Redesigning a minibinder against a bacterial SDR oxidoreductase

The target was a bacterial SDR family NAD(P)-dependent oxidoreductase.

Target sequence: MTDCNLTAKVVLVAGGAKNLGGLISREFASKGAKVVVHYHSQAAQQEAETTVQAVQRMGCEAFALQGDLTQPENVATLFEQAKDRFGRIDVAVNTVGKVLRKPIFK

Starting minibinder: QNPFGLKYVLEIDFQFKTKEGKEEIYASFDVYIIDLEKEEKGLKKEHREPRIRWKKKLTFEEAVKKSVEIIKKIQTGELDPKKLKKVQVLN

This is the structural model for those sequences.
Amino acid sequence: MTDCNLTAKVVLVAGGAKNLGGLISREFASKGAKVVVHYHSQAAQQEAETTVQAVQRMGCEAFALQGDLTQPENVATLFEQAKDRFGRIDVAVNTVGKVLRKPIFK
Amino acid sequence: QNPFGLKYVLEIDFQFKTKEGKEEIYASFDVYIIDLEKEEKGLKKEHREPRIRWKKKLTFEEAVKKSVEIIKKIQTGELDPKKLKKVQVLN
Repeated sequence: MTDCNLTAKVVLVAGGAKNLGGLISREFASKGAKVVVHYHSQAAQQEAETTVQAVQRMGCEAFALQGDLTQPENVATLFEQAKDRFGRIDVAVNTVGKVLRKPIFK
Repeated sequence: QNPFGLKYVLEIDFQFKTKEGKEEIYASFDVYIIDLEKEEKGLKKEHREPRIRWKKKLTFEEAVKKSVEIIKKIQTGELDPKKLKKVQVLN
């Protein structure tokens, strides 16, 4: 895959460590995006690292962030950490069913 | 000190159901396009972002492909978020 339409874009994937989220993380990376792989608990840490490494082996940037998104303040923290690392967020993918838009607005 | 500048953020919501819990994933798929410059003023929820939806149940691959297509259309100017209705249904 050489279609890099998302070069310089940053995609945060909530629930991005495994299953559908892991596949979404890899697919956005294949389009040239930098990917923030969110996972909920330490139980998914290995899958998150596996997904990050898969993105890195594609020649793309990624890192994993842990957060319990049932707490609204943790959603805001997640976005702040992603911005601190990559300088921006262009796309937020929600595979976990929580509203991500509130922390962006407040 | 908006780290996003004048950029749009796409919030892409998947709702999915798996057969037996693991083999088939179907997505209900909404894309919210958020103009961060307009939304920094607080919690005015009445300034709702455009929502793009598909009523067809999508496979995982279809949903990812369509999300990338929306991103590309915004990048090329083919889709102008400021001209979308609050709820836009696409094929």

All structures and binding effects described here were computed, and none was measured in an experiment.

The first mutant was E39I, in the binder's first helix, where Glu39 had rested against the target's Phe105. The change was predicted to be neutral, so the starting design remained the baseline. Ile39 reached target Ala76 and Ile104 instead, while binder Phe4 met target Lys83 and binder Glu49 lost its salt bridge to target Arg101. These gains and losses may have cancelled.

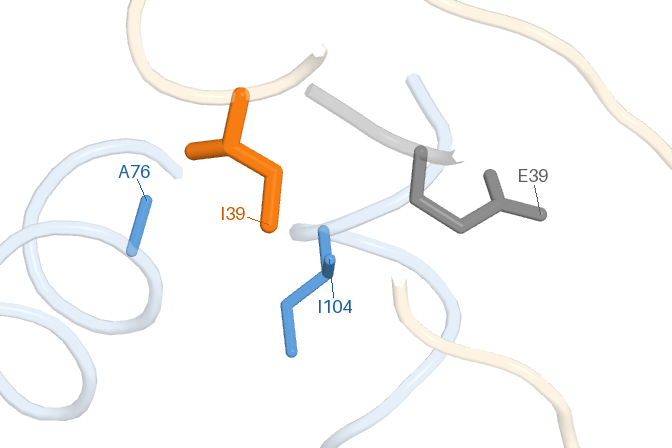
E39I overlaid near Ala76 and Ile104, with the old side chain gray, the new one orange and target residues blue. Dashes in these pictures mark polar contacts in a single prediction; some don't hold up in repeat predictions, and the text doesn't count them.

F4L+L10Y+D13E altered a loop and the binder's first strand. Phe4 had grazed target Arg88, and Asp13 had grazed target Asn94 and Arg101. Leu10 had lain against target Val91, with backbone hydrogen bonds to Asp90 and Ala92. Predicted affinity decreased, and the model could not place the binder reliably. A larger, more polar tyrosine may have disturbed the strand pairing, but the three changes could not be separated.

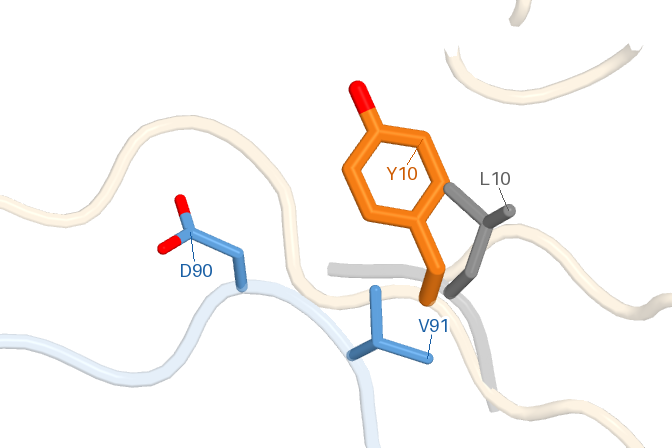
L10Y with target Asp90 and Val91.

In Y8R+S67D, the original residues had only brushed the target, Tyr8 from the first strand at Asp90 and Ser67 from the second helix at Phe28. This mutant was predicted to bind more weakly and had no dependable binding mode. Charges are costly to bury, so either new side chain might have been poorly accommodated.

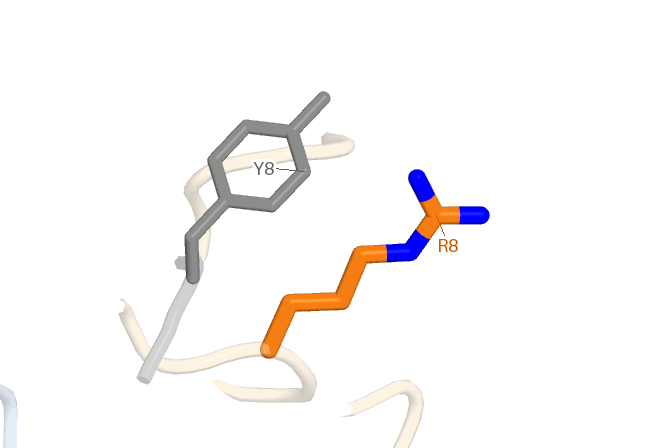
Y8R in an overlay, with no target residue near enough to draw.

Next came K7I+E11A. Lys7, in a loop, had no lasting partner. Glu11, in the first strand, had touched target Leu100 and Arg101, forming a hydrogen bond to the backbone of the former and a salt bridge to the latter. The result was a predicted loss, with the binder's position left uncertain. Alanine can make neither side-chain bond, which offered an explanation, although K7I may have contributed.

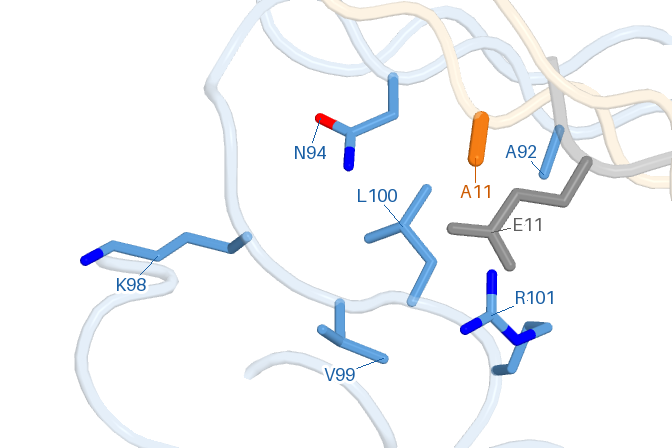
E11A in an overlay with target Asn94, Leu100, Arg101 and their neighbors.

D13T changed the strand aspartate that skimmed target Asn94 and Arg101. Predicted affinity stayed about the same, and the baseline was retained. Thr13 kept just a faint contact with Asn94, suggesting that the negative charge had contributed little here.

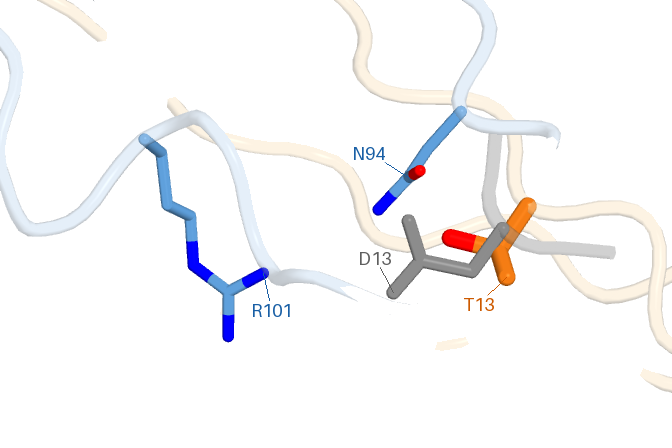
D13T with target Asn94 and Arg101.

E39D shortened the helix residue that leaned on target Phe105. It was predicted to be neutral and was not kept. Asp39 found no consistent partner, the binder shifted, and its Ile34 also left Phe105. Since isoleucine had been tolerated too, the original contact at position 39 seemed dispensable.

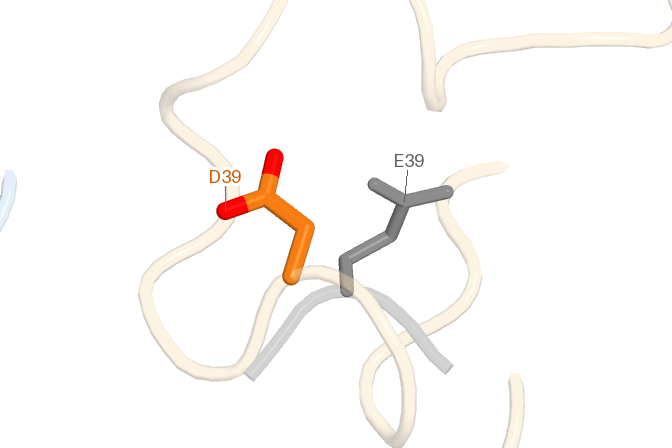
E39D in an overlay, with no target residue near enough to draw.

D13Y put an aromatic ring in place of the aspartate lying lightly against target Asn94 and Arg101. This was predicted to destabilize the complex, and no clear docking arrangement emerged. Given that threonine had been accepted, the likely difficulty was tyrosine's bulk rather than the missing charge.

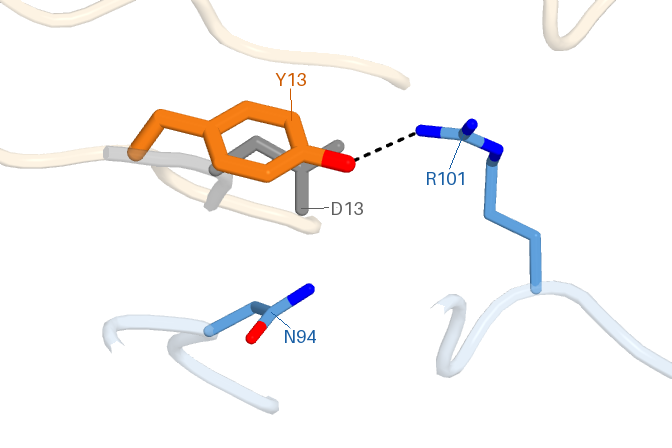
D13Y with target Asn94 and Arg101.

E49P+K72E changed two separate regions. Glu49, in a loop, had formed a salt bridge with target Arg101, while Lys72, in the second helix, had just reached target Asn5. The mutant was predicted to bind more tightly and became the baseline. Pro49 had no regular partner, but Glu72 made a hydrogen bond to target Asn5 and a salt bridge to target Lys31. The binder also moved. Its Pro3, Phe4 and Leu6 engaged target Lys83, Phe79 and Val91, respectively, while its first strand gave up some backbone hydrogen bonds. An acid plausibly suited the neighborhood of Lys31 better than another lysine, though neither change was tested alone.

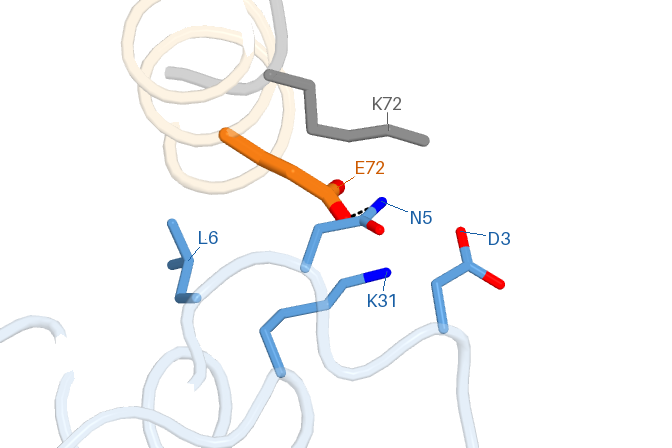
K72E with target Asp3, Asn5, Leu6 and Lys31.

I71F enlarged a residue in the second helix that had sat against target Phe28 and Val91. Predicted affinity increased, and the change was carried forward. Phe71 kept both partners and added target Leu6 and Asp90, while binder Ile12 and Ser67 picked up target Leu20 and Ile24. The ring probably covered this largely hydrophobic patch more fully.

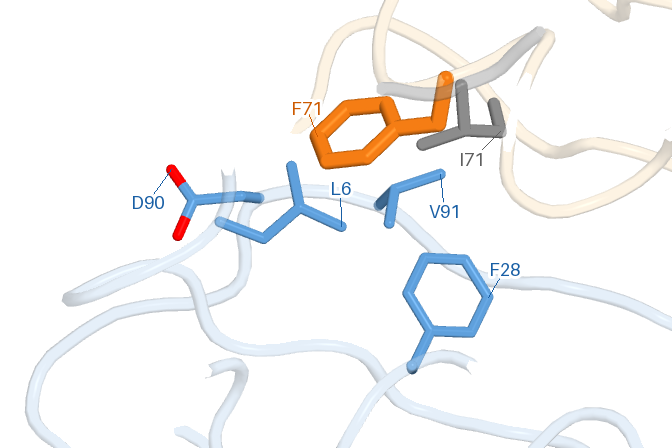
I71F with target Leu6, Phe28, Asp90 and Val91.

E11R reversed a charge on the first strand. In this baseline, Glu11 had a hydrogen bond to target Asn94, a contact with Lys98 and a salt bridge to Arg101. The change was predicted to be neutral, leaving the baseline as it was. Arg11 lost those interactions and sat near the like charge of target Lys98. The contacts did not explain this tolerance, but the salt bridge appeared to be optional.

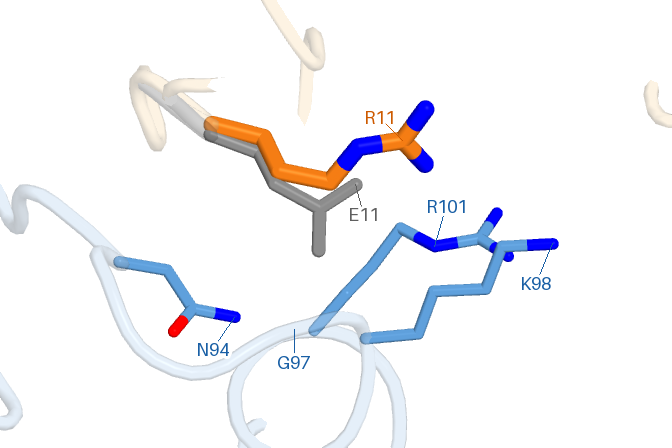
E11R with target Asn94, Gly97, Lys98 and Arg101.

E11R+P49E+E72A combined that reversal with changes to Pro49, which grazed target Arg101, and Glu72, which hydrogen-bonded to target Asn5 and touched Leu6 and Lys31. The combination was predicted to be strongly deleterious. Arg11 only brushed target Arg101, Glu49 found no stable partner, and Ala72 retained target Leu6 alone. Binder Ile12 also lost its backbone hydrogen bond to target Asn94. Because E11R had been tolerated, suspicion fell on the other changes or their combination with it.

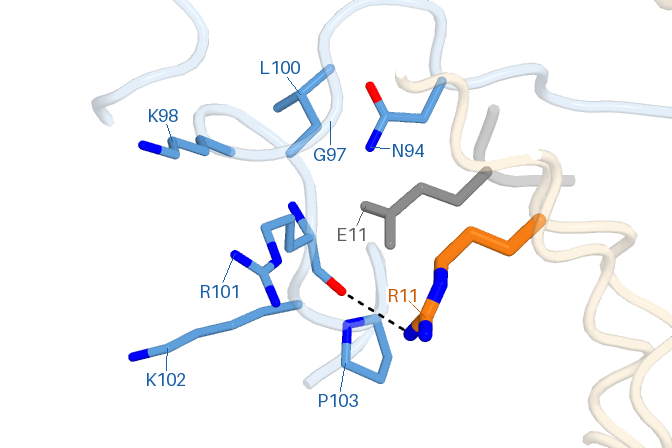
E11R with target Asn94, Lys98, Arg101 and their neighbors.

E11R+E72A left Pro49 in place, again replacing the glutamates that faced target Asn94, Lys98 and Arg101 at one site and Asn5, Leu6 and Lys31 at the other. A large predicted loss followed. The binder shifted, bringing Arg11 near target Lys102, and its Leu10 lost backbone pairing with target Asn94. Ala72 again touched only target Leu6. This mutant differed from E11R solely by E72A, so, at least with Arg11 present, Glu72 seemed important for holding the binder in position.

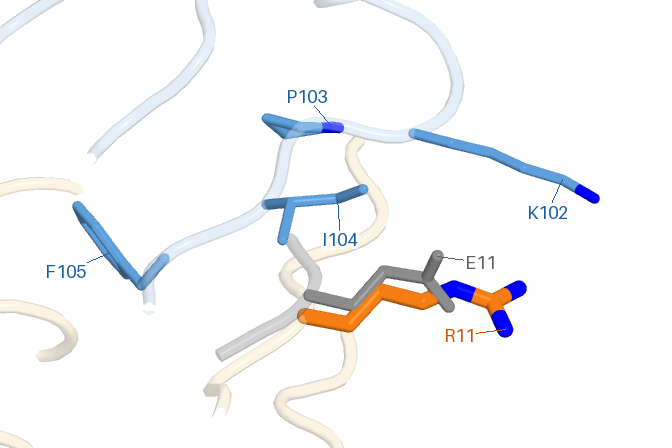
E11R in an overlay with target Lys102, Pro103, Ile104 and Phe105.

V9N made a residue of the first strand polar where valine had rested on target Ala92. It was predicted to be deleterious. Asn9 still touched Ala92, and the binder gained contacts with target Leu20 and Glu27 while losing one with Ile24. Asparagine favors strands less than valine does and complements a methyl group poorly, and either property could have mattered.

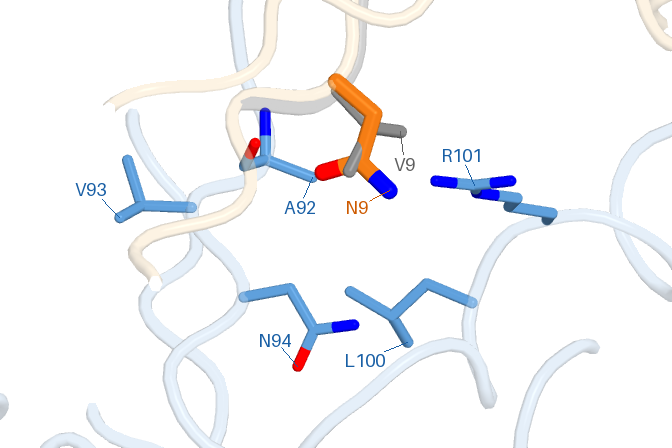
V9N with target Ala92, Val93, Asn94, Leu100 and Arg101.

In F4M+V64F, the loop residue Phe4 had contacted target Phe79, Glu80 and Lys83, and Val64, in the second helix, had fitted against target Leu23, Ile24 and Glu27. Predicted affinity decreased sharply, and the model settled on no trustworthy placement. Phe64 may have crowded the target helix, or Met4 may have been a poor substitute for the ring.

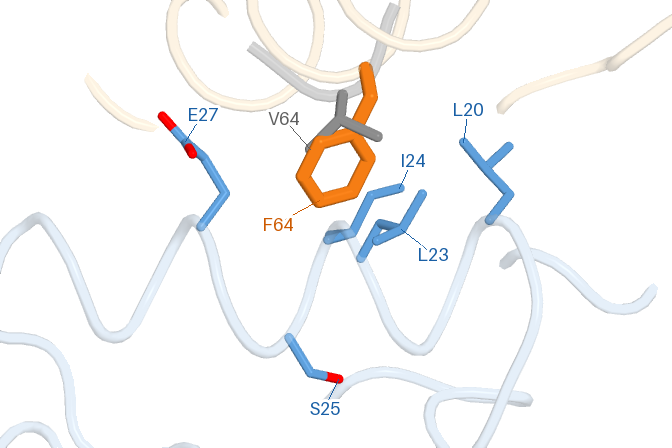
V64F in an overlay with target Leu20, Leu23, Ile24, Ser25 and Glu27.

E11N put a shorter, uncharged side chain in place of the glutamate engaging target Asn94, Lys98 and Arg101. It was predicted to stabilize the complex, and it joined the baseline. Asn11 kept just the hydrogen bond to Asn94, and binder Ile12 lost target Leu20, so added contacts could not account for the gain. Perhaps a compact amide made that bond at less cost in lost flexibility and hydration.

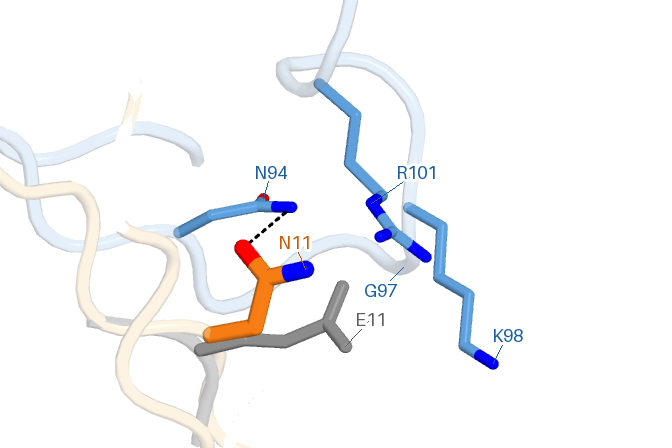
E11N with target Asn94, Gly97, Lys98 and Arg101.

E46G+F60V+F71V made three residues smaller. Glu46, in a loop, had no persistent contact. In the second helix, Phe60 had covered target Asn19, Leu20 and Leu23, and Phe71 had covered Leu6, Phe28, Asp90 and Val91. Together the changes were predicted to be beneficial, and all were carried forward. Gly46 stayed clear of the target, Val60 only skimmed Leu23, and Val71 kept every partner except Asp90. Binder Val9, Glu40 and Gln75 gained target Leu100, Phe105 and Leu6, respectively, although some other contacts disappeared. Smaller side chains may have let the helix settle differently. Since Phe71 had earlier been favored over isoleucine, the preferred size there might depend on its surroundings, but no single change could be credited.

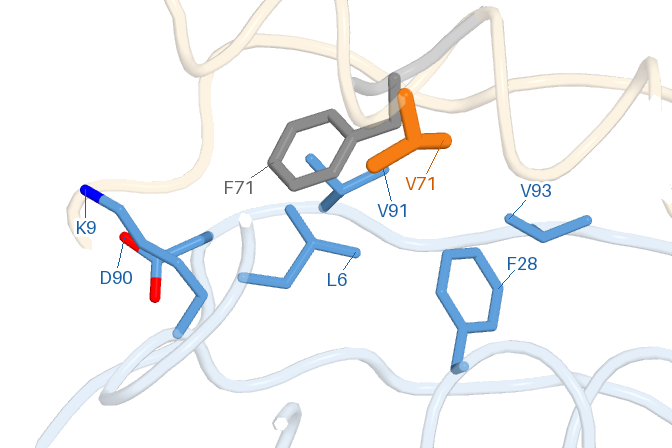
F71V with target Leu6, Lys9, Phe28, Asp90, Val91 and Val93.

V64A trimmed the helix residue that met target Leu23, Ile24 and Glu27. Predicted affinity was essentially unchanged, and the baseline kept valine. Ala64 held on to Leu23 and Ile24, while binder Lys65 took up Glu27 and binder Ile12 and Val60 reached target Leu20. These neighbors probably compensated for the smaller side chain.

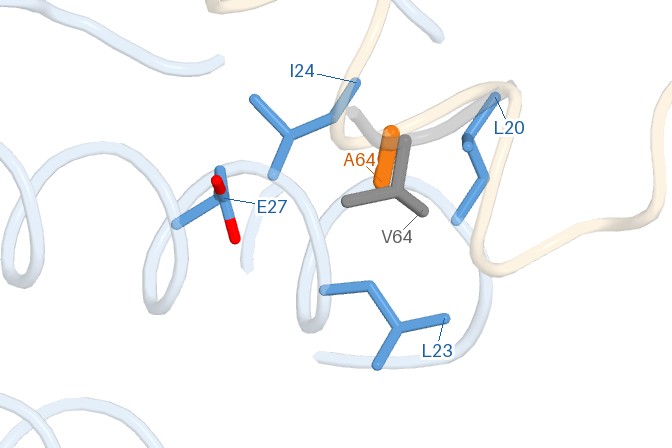
V64A with target Leu20, Leu23, Ile24 and Glu27.

V68M+V71F enlarged two residues about a turn apart in the second helix. Val68 had touched target Glu27, Phe28 and Lys31, and Val71 had touched target Leu6, Phe28 and Val91. The pair was predicted to bind much more weakly. The binder shifted and both positions left Phe28, with Met68 moving to target Asn5, Leu6 and Lys31, and Phe71 to target Lys9 and Asp90. Binder Leu6 also lost target Phe79 and Ile89. Phe71 had been accommodated before, so the likely problem was Met68, or the combined bulk in this baseline.

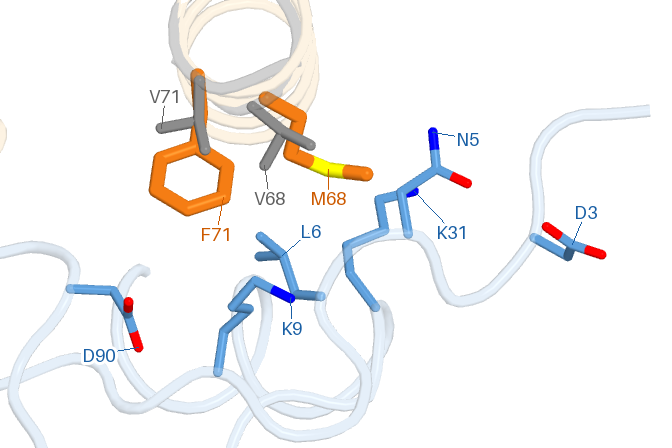
V68M+V71F in an overlay with target Asp3, Asn5, Leu6, Lys9, Lys31 and Asp90.

The best design overall was therefore the baseline established by E46G+F60V+F71V. Relative to the start it carried E11N+E46G+E49P+F60V+I71V+K72E, and it was predicted to bind far more tightly, with a confidently modelled interface.

Final sequence: QNPFGLKYVLNIDFQFKTKEGKEEIYASFDVYIIDLEKEEKGLKKGHRPPRIRWKKKLTVEEAVKKSVEIVEKIQTGELDPKKLKKVQVLN

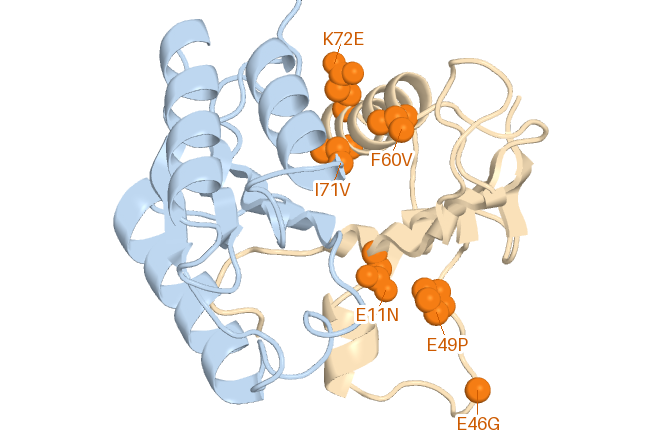
The final complex, with the target pale blue, the binder pale orange and side chains that differ from the start as orange spheres.

For this target, the predictions favored a binder strand pairing with the target's strand, through backbone hydrogen bonds from Tyr8, Leu10 and Ile12 to target Ala92 and Asn94. Along it, they preferred hydrophobic valine at position 9 and a small amide at position 11, bonded to target Asn94. In the preceding loop, the hydrophobic Phe4 and Leu6 of the binder gathered around target Phe79, while binder Phe14 and Phe29 covered target Leu20.

On the second helix, the predictions favored compact hydrophobic residues at positions 64, 68 and 71, facing target Leu23, Ile24, Phe28, Leu6 and Val91, with a glutamate at position 72 reaching target Asn5 and Lys31. Position 39 was tolerant, and salt bridges from positions 11 and 49 to target Arg101 appeared unnecessary. The predictions argued against asparagine at position 9 and tyrosine at position 13 and, on the evidence of combined changes, against alanine at position 72 and extra bulk at positions 64 and 68.